Client: The target is the YokE-like PH domain-containing protein from the Terrabacteria group: MPESQLKKFGHLTRAHLEPGEQLLDIAVVQPLRGASGVGFGVARAVGSAIAQVGAVKGGKGTIADSFPHDLPLGTNMLTVTDRRVLFLYADATRKAARPLWGVPRSAVLGVERRPRLQVMAKFRLHFEDGSSVSILTMRRRSIDSLANVLGSARRQK

The starting minibinder is: ESLLEELKKNPGNQYEVFLKYLKKLFKEKGISEFTYDFFEAMIDPDYTIKEYLQALAYIEKYINQ

Structure prediction before any mutation:
């Protein structure tokens, strides 16, 4: 078990779990869709538009389309339990987390590692309906941790 | 006193050097320890110097908005 964001932030997420639900992992992340500042200077402006290409694979109504987006950098948590995958936002004023999104754990097929975007490591979550979403994290170890609890996935075909 | 020079002087301890620098920066900007804990948690202890500097640049955009 990595000594981890689970230990540091677990208290913020446990209030949102059902009785008997076991917290398995937490990763501080940034959804790629709507993320700002993924590059630098003039190249950053062009690279930001290009970096958003394919952030969500799947049309309206898919699991990936519903994934949180247009969020500020900082306090976004991807959380895995024995039952669900949750996305929470931690509010500094309330010192509490708010759930923004959740799916059954079985709806997530796995984690696909992607080439990083400068210091930001990148991965995709693949969902049972064939959709997928790109997510960033500055902490590369979180991708390994998430893949350990959710499984690894690769593109079909 | 620059972050780059401190990182170069401490090749076996760059993660702790970076975190000390970051905590001082957040304190100077009046940003809560609650928020600092999330930015600290984003930092991978295995970053290269280039990656630490890139991480600082991203974080500075947040704190300077």
């Amino acid at each position: 078990m990595p000594e981890s964001q689970l230990k540091k932030f677990g208290h913020l997420t446990r209030a949102h779990l059902e009785p008997g639900e076991q917290l398995l992992d937490i990763a501080v992340v940034q959804p790629l869709r709507g993320a700002s500042g993924v590059g630098f200077g003039v190249a950053r402006a062009v690279g930001s538009a290009i970096a958003q290409v394919g952030a969500v694979k799947g049309g309206k109504g898919t699991i990936a389309d519903s994934f949180p987006h247009d969020l500020p950098l900082g306090t976004n948590m991807l959380t895995v339990t024995d039952r669900r995958v949750l996305f929470l936002y931690a509010d500094a004023t309330r010192k509490a987390a708010r759930p923004l999104w959740g799916v059954p754990r079985s709806a997530v097929l796995g984690v696909e590692r992607r080439p990083r975007l400068q210091v930001m490591a990148k991965f995709r979550l693949h969902f049972e309906d064939g959709s997928s979403v790109s997510i960033l994290t500055m902490r590369r170890r979180s991708i390994d941790s998430l893949a350990n609890v959710l499984g690894s996935a690769r593109r079909q075909k | 006193e620059s972050l780059l020079e401190e990182l170069k002087k401490n090749p076996g301890n760059q993660y702790e050097v970076f975190l000390k620098y970051l905590k001082k920066l957040f304190k100077e900007k009046g940003i809560s320890e609650f928020t600092y804990d999330f930015f600290e948690a984003m930092i991978d202890p295995d970053y290269t110097i280039k990656e630490y500097l890139q991480a600082l640049a991203y974080i500075e955009k947040y704190i300077n908005q």

Consultant: All structures and outcomes here are computed, with each effect taken from a comparison of predicted interfaces rather than a measurement.

Client: Where does F38W/K61E land relative to the starting design?

Consultant: Far below it in the predictions, with no reliable binding arrangement. The binder's Phe38, in helix 3, sits against target Phe9, Leu12, Val28, Thr75, Met77 and Ala90, while its Lys61, in helix 4, only grazes target Gly37. Tryptophan may overfill that largely hydrophobic pocket, though the charge reversal could also matter.

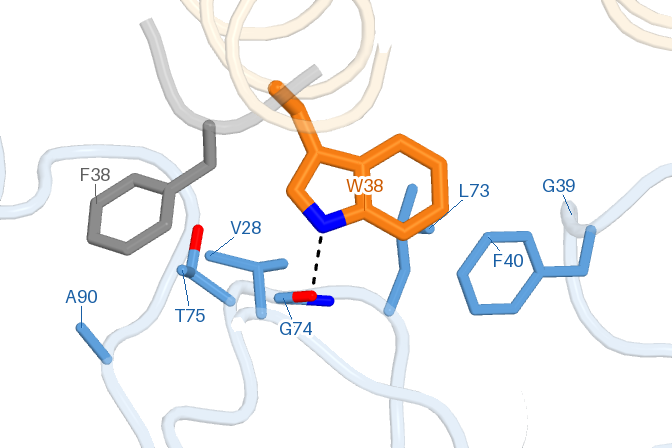
F38W near target Val28, Thr75 and Ala90, with the old side chain gray, the new one orange and target residues blue. Dashes in these pictures mark polar contacts in a single prediction; the text follows the consensus of the predictions, so the two can differ.

Client: Is A41L an upgrade or a downgrade?

Consultant: A large predicted downgrade. Binder Ala41, in helix 3, nestles against target Gln5 and Phe9. Leucine keeps both and reaches Lys8, but its backbone hydrogen bond switches from Gln5 to target Arg139, and binder Phe39 loses target Leu73. The extra bulk probably unseats the helix.

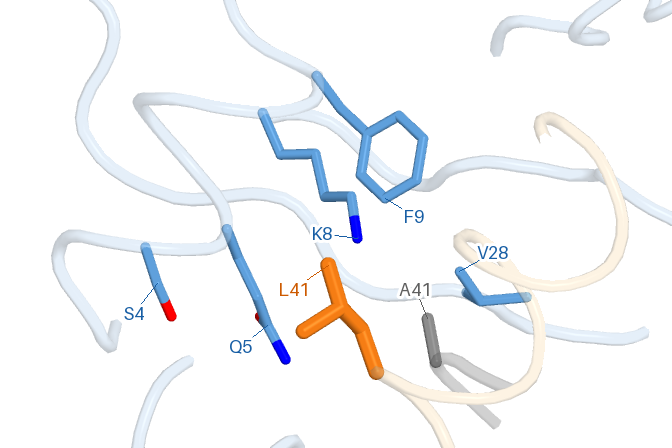
A41L beside target Gln5, Lys8 and Phe9.

Client: Does F39N/D46K hold the target more tightly?

Consultant: Seemingly not; its predicted grip loosens sharply, and its placement is uncertain. Binder Phe39 covers target Leu73 and Gly74, and the binder's loop residue Asp46 forms a salt bridge with target Arg141. Asparagine offers less hydrophobic surface and lysine would face a like charge, so either could be responsible.

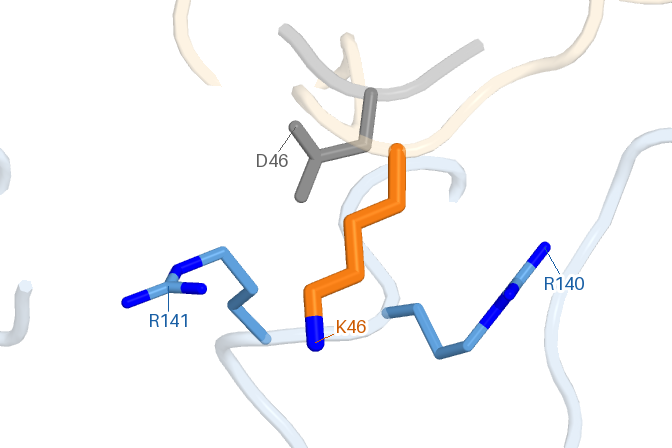
D46K near target Arg140 and Arg141.

Client: Does E40D/M42Q make it bind better?

Consultant: No, predicted binding is much worse, with no convincing complex. In the binder's helix 3, Glu40 pairs with target Lys8, and Met42 lies among target Val28, Leu73, Gly74 and Met138. A polar glutamine plausibly suits that greasy site poorly, although the shortened acid may contribute.

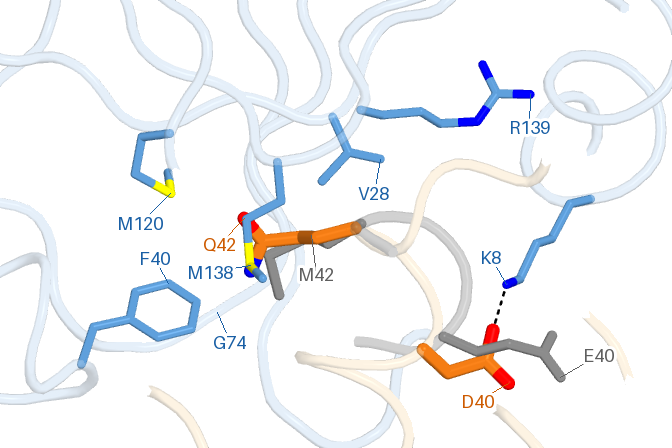
E40D and M42Q with target Lys8, Val28 and Met138.

Client: Where does A41W/Q54V land?

Consultant: Far below the starting design, and the prediction finds no dependable fit. Tryptophan likely crowds the space by target Gln5 and Phe9, as leucine seems to. Valine also lacks the side-chain amide of binder Gln54, a helix 4 residue that hydrogen-bonds to the backbone of target Val119.

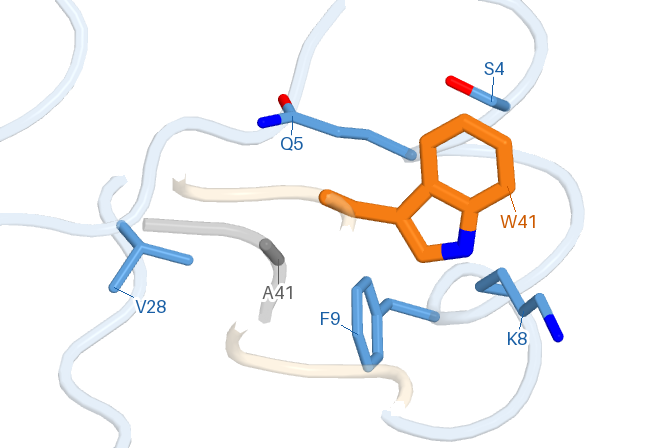
A41W next to target Gln5, Lys8 and Phe9.

Client: Is D37N an upgrade or a downgrade?

Consultant: A predicted upgrade, and it becomes the working design. Binder Asn37, in helix 3, rests against target Lys8 and hydrogen-bonds to it through the backbone, just as aspartate does. Elsewhere, binder Tyr47 stops packing against target Met138. The contacts don't explain the gain.

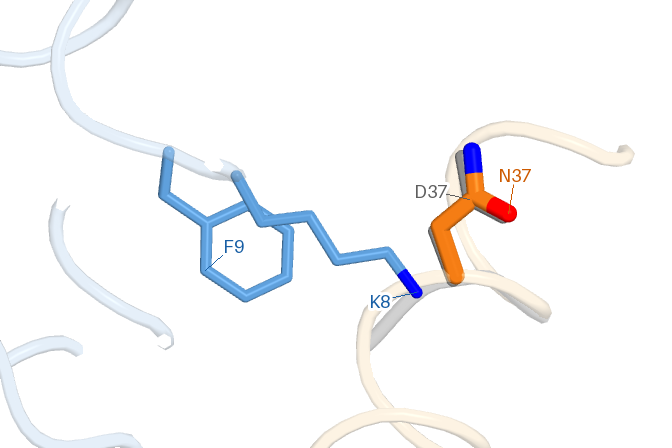
D37N beside target Lys8 and Phe9.

Client: Does E40G/A41L tighten the hold?

Consultant: Seemingly not; the modelled grip is far weaker than the working design's, with no clear docking position. Glycine gives up the salt bridge to target Lys8 and tends to destabilize helices, while leucine at binder position 41 is already unfavorable alone.

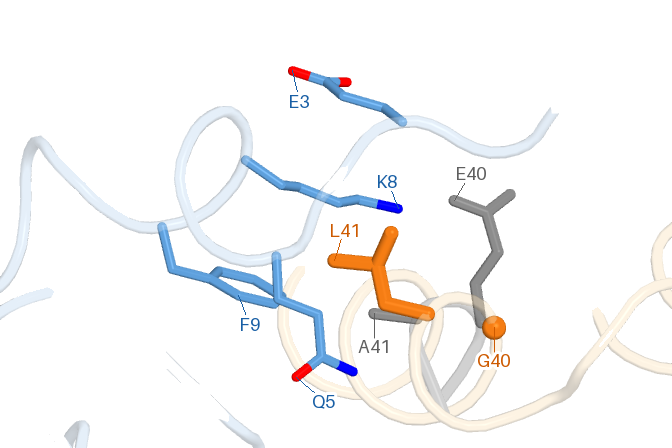
E40G/A41L laid onto the earlier design's pose, near target Gln5, Lys8 and Phe9.

Client: Does F38L/F39L improve binding?

Consultant: No, predicted binding falls steeply. Binder Leu38 keeps target Phe9 and Ala90 but loses Leu12, Val28, Thr75 and Met77. Binder Leu39 makes no lasting contact where phenylalanine covers target Leu73 and Gly74. Hydrophobicity alone seems insufficient without the reach of the rings.

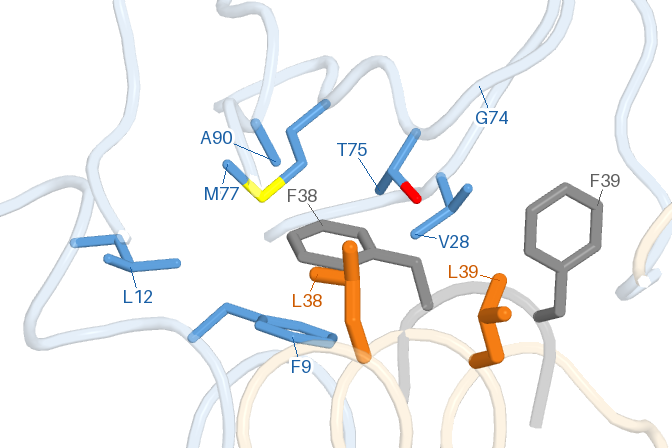
F38L and F39L with target Phe9, Val28, Gly74 and Ala90.

Client: Where does P45V land relative to the working design?

Consultant: Far below it, with no trustworthy predicted arrangement. Binder Pro45, in the loop after helix 3, touches only target Pro2. That modest contact hardly explains the drop; proline's rigidity may instead help shape the loop.

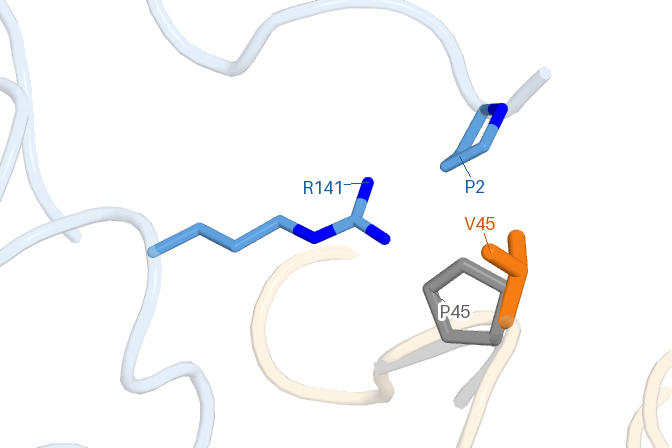
P45V laid onto the earlier design's pose, near target Pro2 and Arg141.

Client: Is F38L/D44I an upgrade or a downgrade?

Consultant: A large downgrade in the model. Binder Leu38 reaches target Phe9, Thr75 and Ala90 but misses Leu12, Val28 and Met77. In the binder's loop, Ile44 trades aspartate's salt bridge with target Arg141 for packing against Arg139 and Arg140. The underfilled pocket is a likely cost, though this step doesn't isolate it.

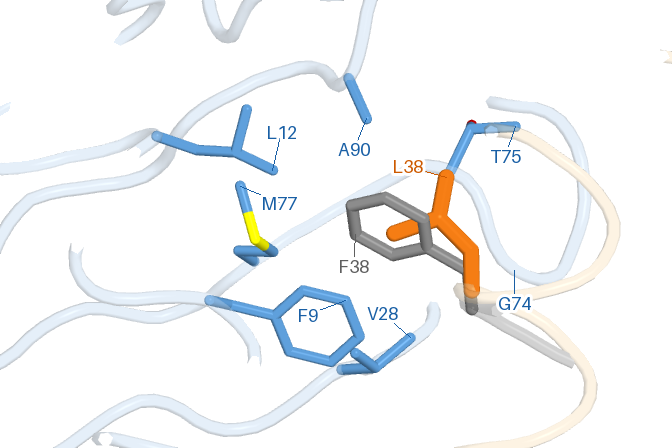
F38L among target Phe9, Leu12, Val28 and Met77.

Client: Does Y15W/F38S hold on more tightly?

Consultant: Seemingly not; its predicted grip is much looser, and it finds no settled position. Binder Tyr15, in helix 2, touches target Pro2, and tryptophan adds bulk there. A small, polar serine would leave the pocket for binder Phe38 mostly empty, which is a plausible cause.

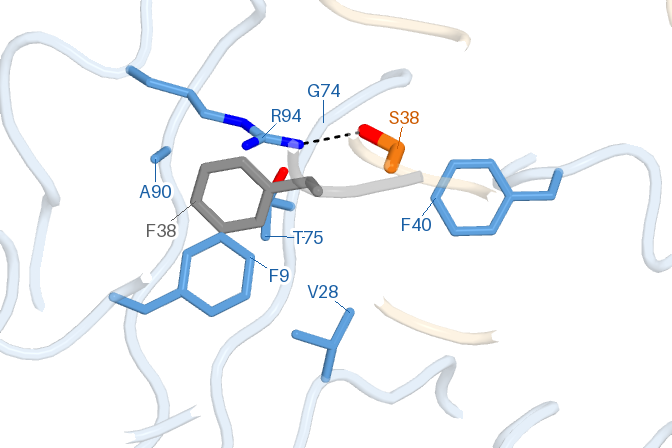
F38S near target Phe9, Val28 and Ala90.

Client: Does F38L/E40D bind any better?

Consultant: No, it is predicted to bind far worse. Binder Asp40 preserves the salt bridge to target Lys8, whereas Leu38 again retains only target Phe9 and Ala90. That points toward the lost ring, without clearing the aspartate.

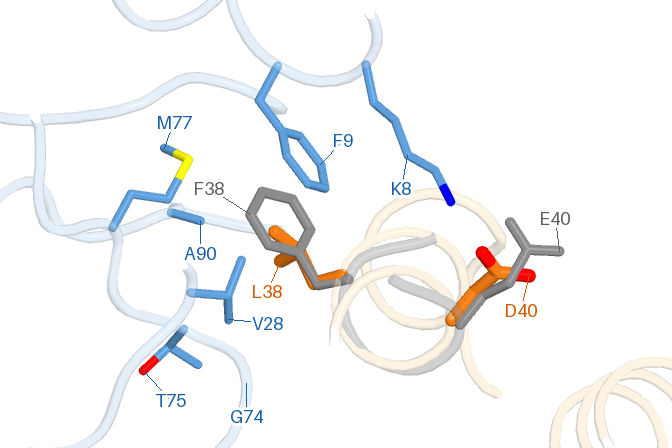
F38L and E40D with target Lys8, Phe9 and Ala90.

Client: Where does L4A/K61Y land?

Consultant: Above the working design in the predictions, so both substitutions carry forward. Binder position 4, in helix 1, has no persistent target contact before or after. Binder Tyr61 settles against target Ser36 and Gly37, where lysine has no stable hold. Its neighbor Tyr62 gains hydrogen bonds to target Gln30 and the Ser36 backbone, and contact with Pro72. A flat ring may suit this glycine-rich target loop, though the alanine's share is unknown.

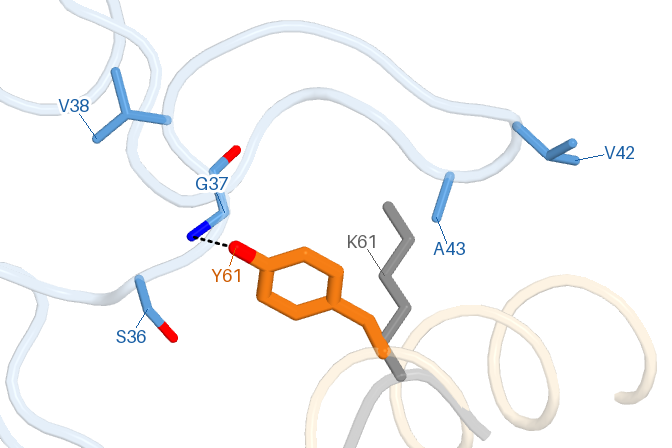
K61Y beside target Ser36, Gly37 and Val38.

Client: Is F34W/Y61F an upgrade or a downgrade?

Consultant: A large predicted downgrade, and the binder shifts. Its Phe34, in helix 3, lies against target Leu12, Ala90, Ala92 and Lys95; tryptophan keeps only Ala92 of these and meets Leu73 and Asp91. Binder Phe61 leaves target Ser36 and Gly37, and binder Phe38 loses target Phe9. The larger ring or the missing hydroxyl could drive the movement.

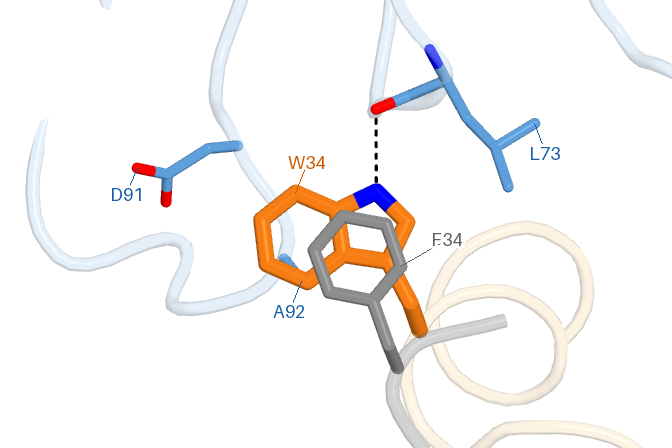
F34W near target Leu73, Asp91 and Ala92, with the old binder laid onto the new pose.

Client: Does E40H/E51Y grip more tightly?

Consultant: Seemingly not; the computed hold weakens greatly, and no credible complex emerges. Binder Glu40 pairs with target Lys8, and binder Glu51, in helix 4, with target Arg116. Neither replacement is negatively charged, so both salt bridges are presumably lost.

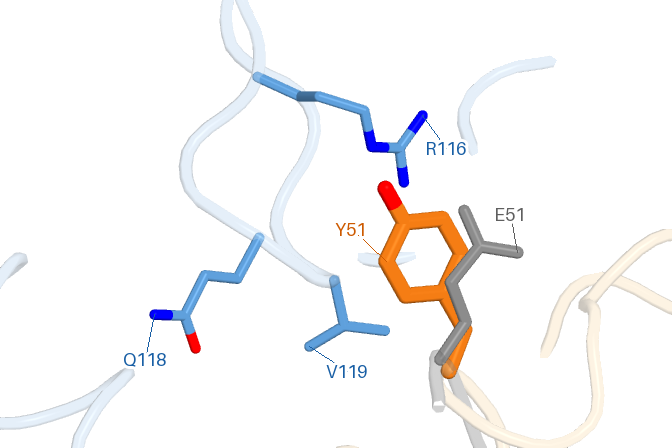
E51Y near target Arg116, Gln118 and Val119.

Client: Does P45R/I59E help binding?

Consultant: No, predicted binding drops heavily, leaving the placement unresolved. Arginine removes the binder's loop proline and brings positive charge near target Arg139 and Arg141. Glutamate puts a charge where binder Ile59, in helix 4, leans on target Met138. Either mismatch could hurt.

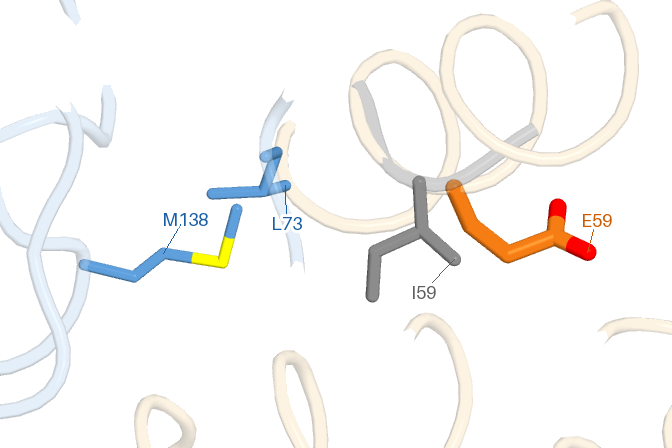
I59E laid onto the earlier design's pose, near target Leu73 and Met138.

Client: Where does D44L/Q54E land?

Consultant: Above the working design as modelled, and both substitutions are kept. Binder Asp44 by now only brushes target Arg141, while leucine lies along Arg139, Arg140 and Arg141, probably against their aliphatic stems. Binder Glu54 keeps the hydrogen bond to target Val119's backbone and adds contact with Val42 and Gln118. Binder Asp46 also gains a salt bridge to target Arg140. Isoleucine at 44 packs similarly in the much weaker F38L/D44I, so such packing guarantees nothing, and neither substitution earns the credit alone.

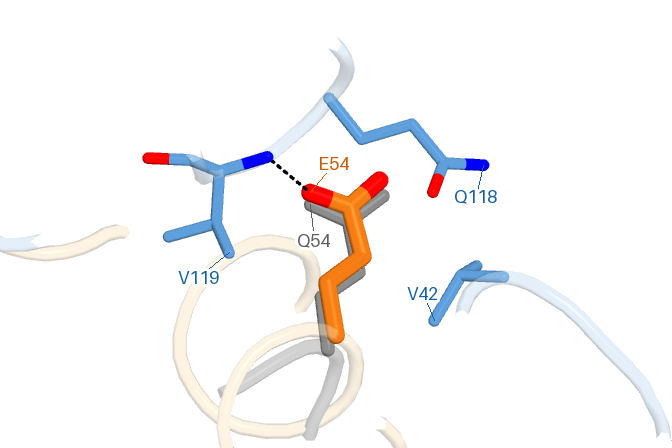
Q54E with target Val42, Gln118 and Val119.

Client: Is F39M/Y61F an upgrade or a downgrade?

Consultant: A large predicted downgrade, with the binder sitting differently. Its Met39 fails to keep target Leu73 and Gly74. Its Tyr61 hydrogen-bonds to target Ser36 and touches Gly37, Val38 and Ala43, whereas phenylalanine merely skims target Gly41 and Gln118. The hydroxyl may anchor that ring, but both Y61F variants carry another substitution.

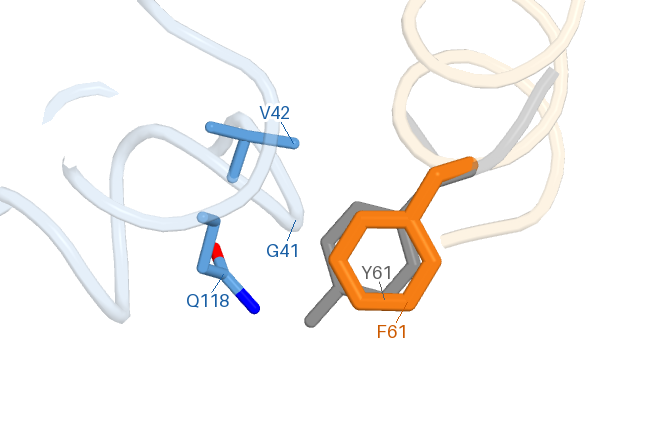
Y61F near target Gly41, Val42 and Gln118, with the old binder laid onto the new pose.

Client: Which design comes out best overall?

Consultant: The one carrying L4A/D37N/D44L/Q54E/K61Y, which has a confidently modelled interface and is predicted to bind far better than the start: ESLAEELKKNPGNQYEVFLKYLKKLFKEKGISEFTYNFFEAMILPDYTIKEYLEALAYIEYYINQ

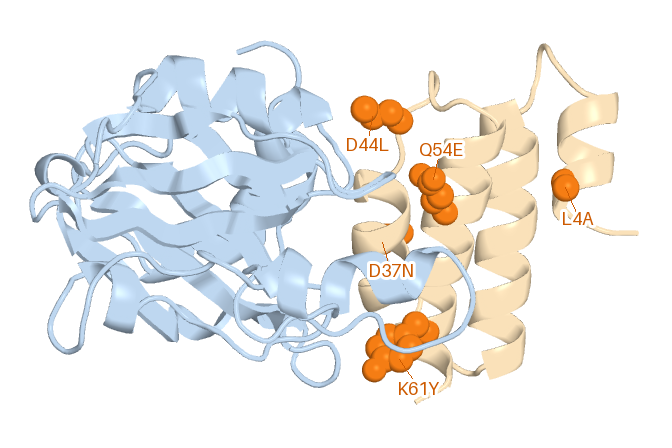
The final complex, with the target pale blue, the binder pale orange and side chains that differ from the start as orange spheres.

Client: What does this target want from a binder?

Consultant: The predictions favor a closely fitted hydrophobic face on binder helix 3: Phe38 in the pocket around target Phe9, Val28 and Met77, flanked by Phe34, Phe39 and Met42, with a small alanine at 41 and asparagine preferred to aspartate at 37.

Around that core, they favor acids at binder positions 40, 46 and 51, facing target Lys8, Arg140 and Arg141, and Arg116 respectively. The best design also pairs Leu44 along the target's arginines with Glu54 at target Val119, and uses binder Tyr58, Tyr61 and Tyr62 for both packing and hydrogen bonds around target Gln30 and Ser36.

The predictions most directly discourage enlarging binder Ala41 or replacing Pro45 with valine. On evidence from paired substitutions, they also disfavor resizing the binder's interface phenylalanines, putting polar or charged groups at 42 or 59, removing the salt-bridging acids at 40, 46 and 51, and dropping the hydroxyl of Tyr61.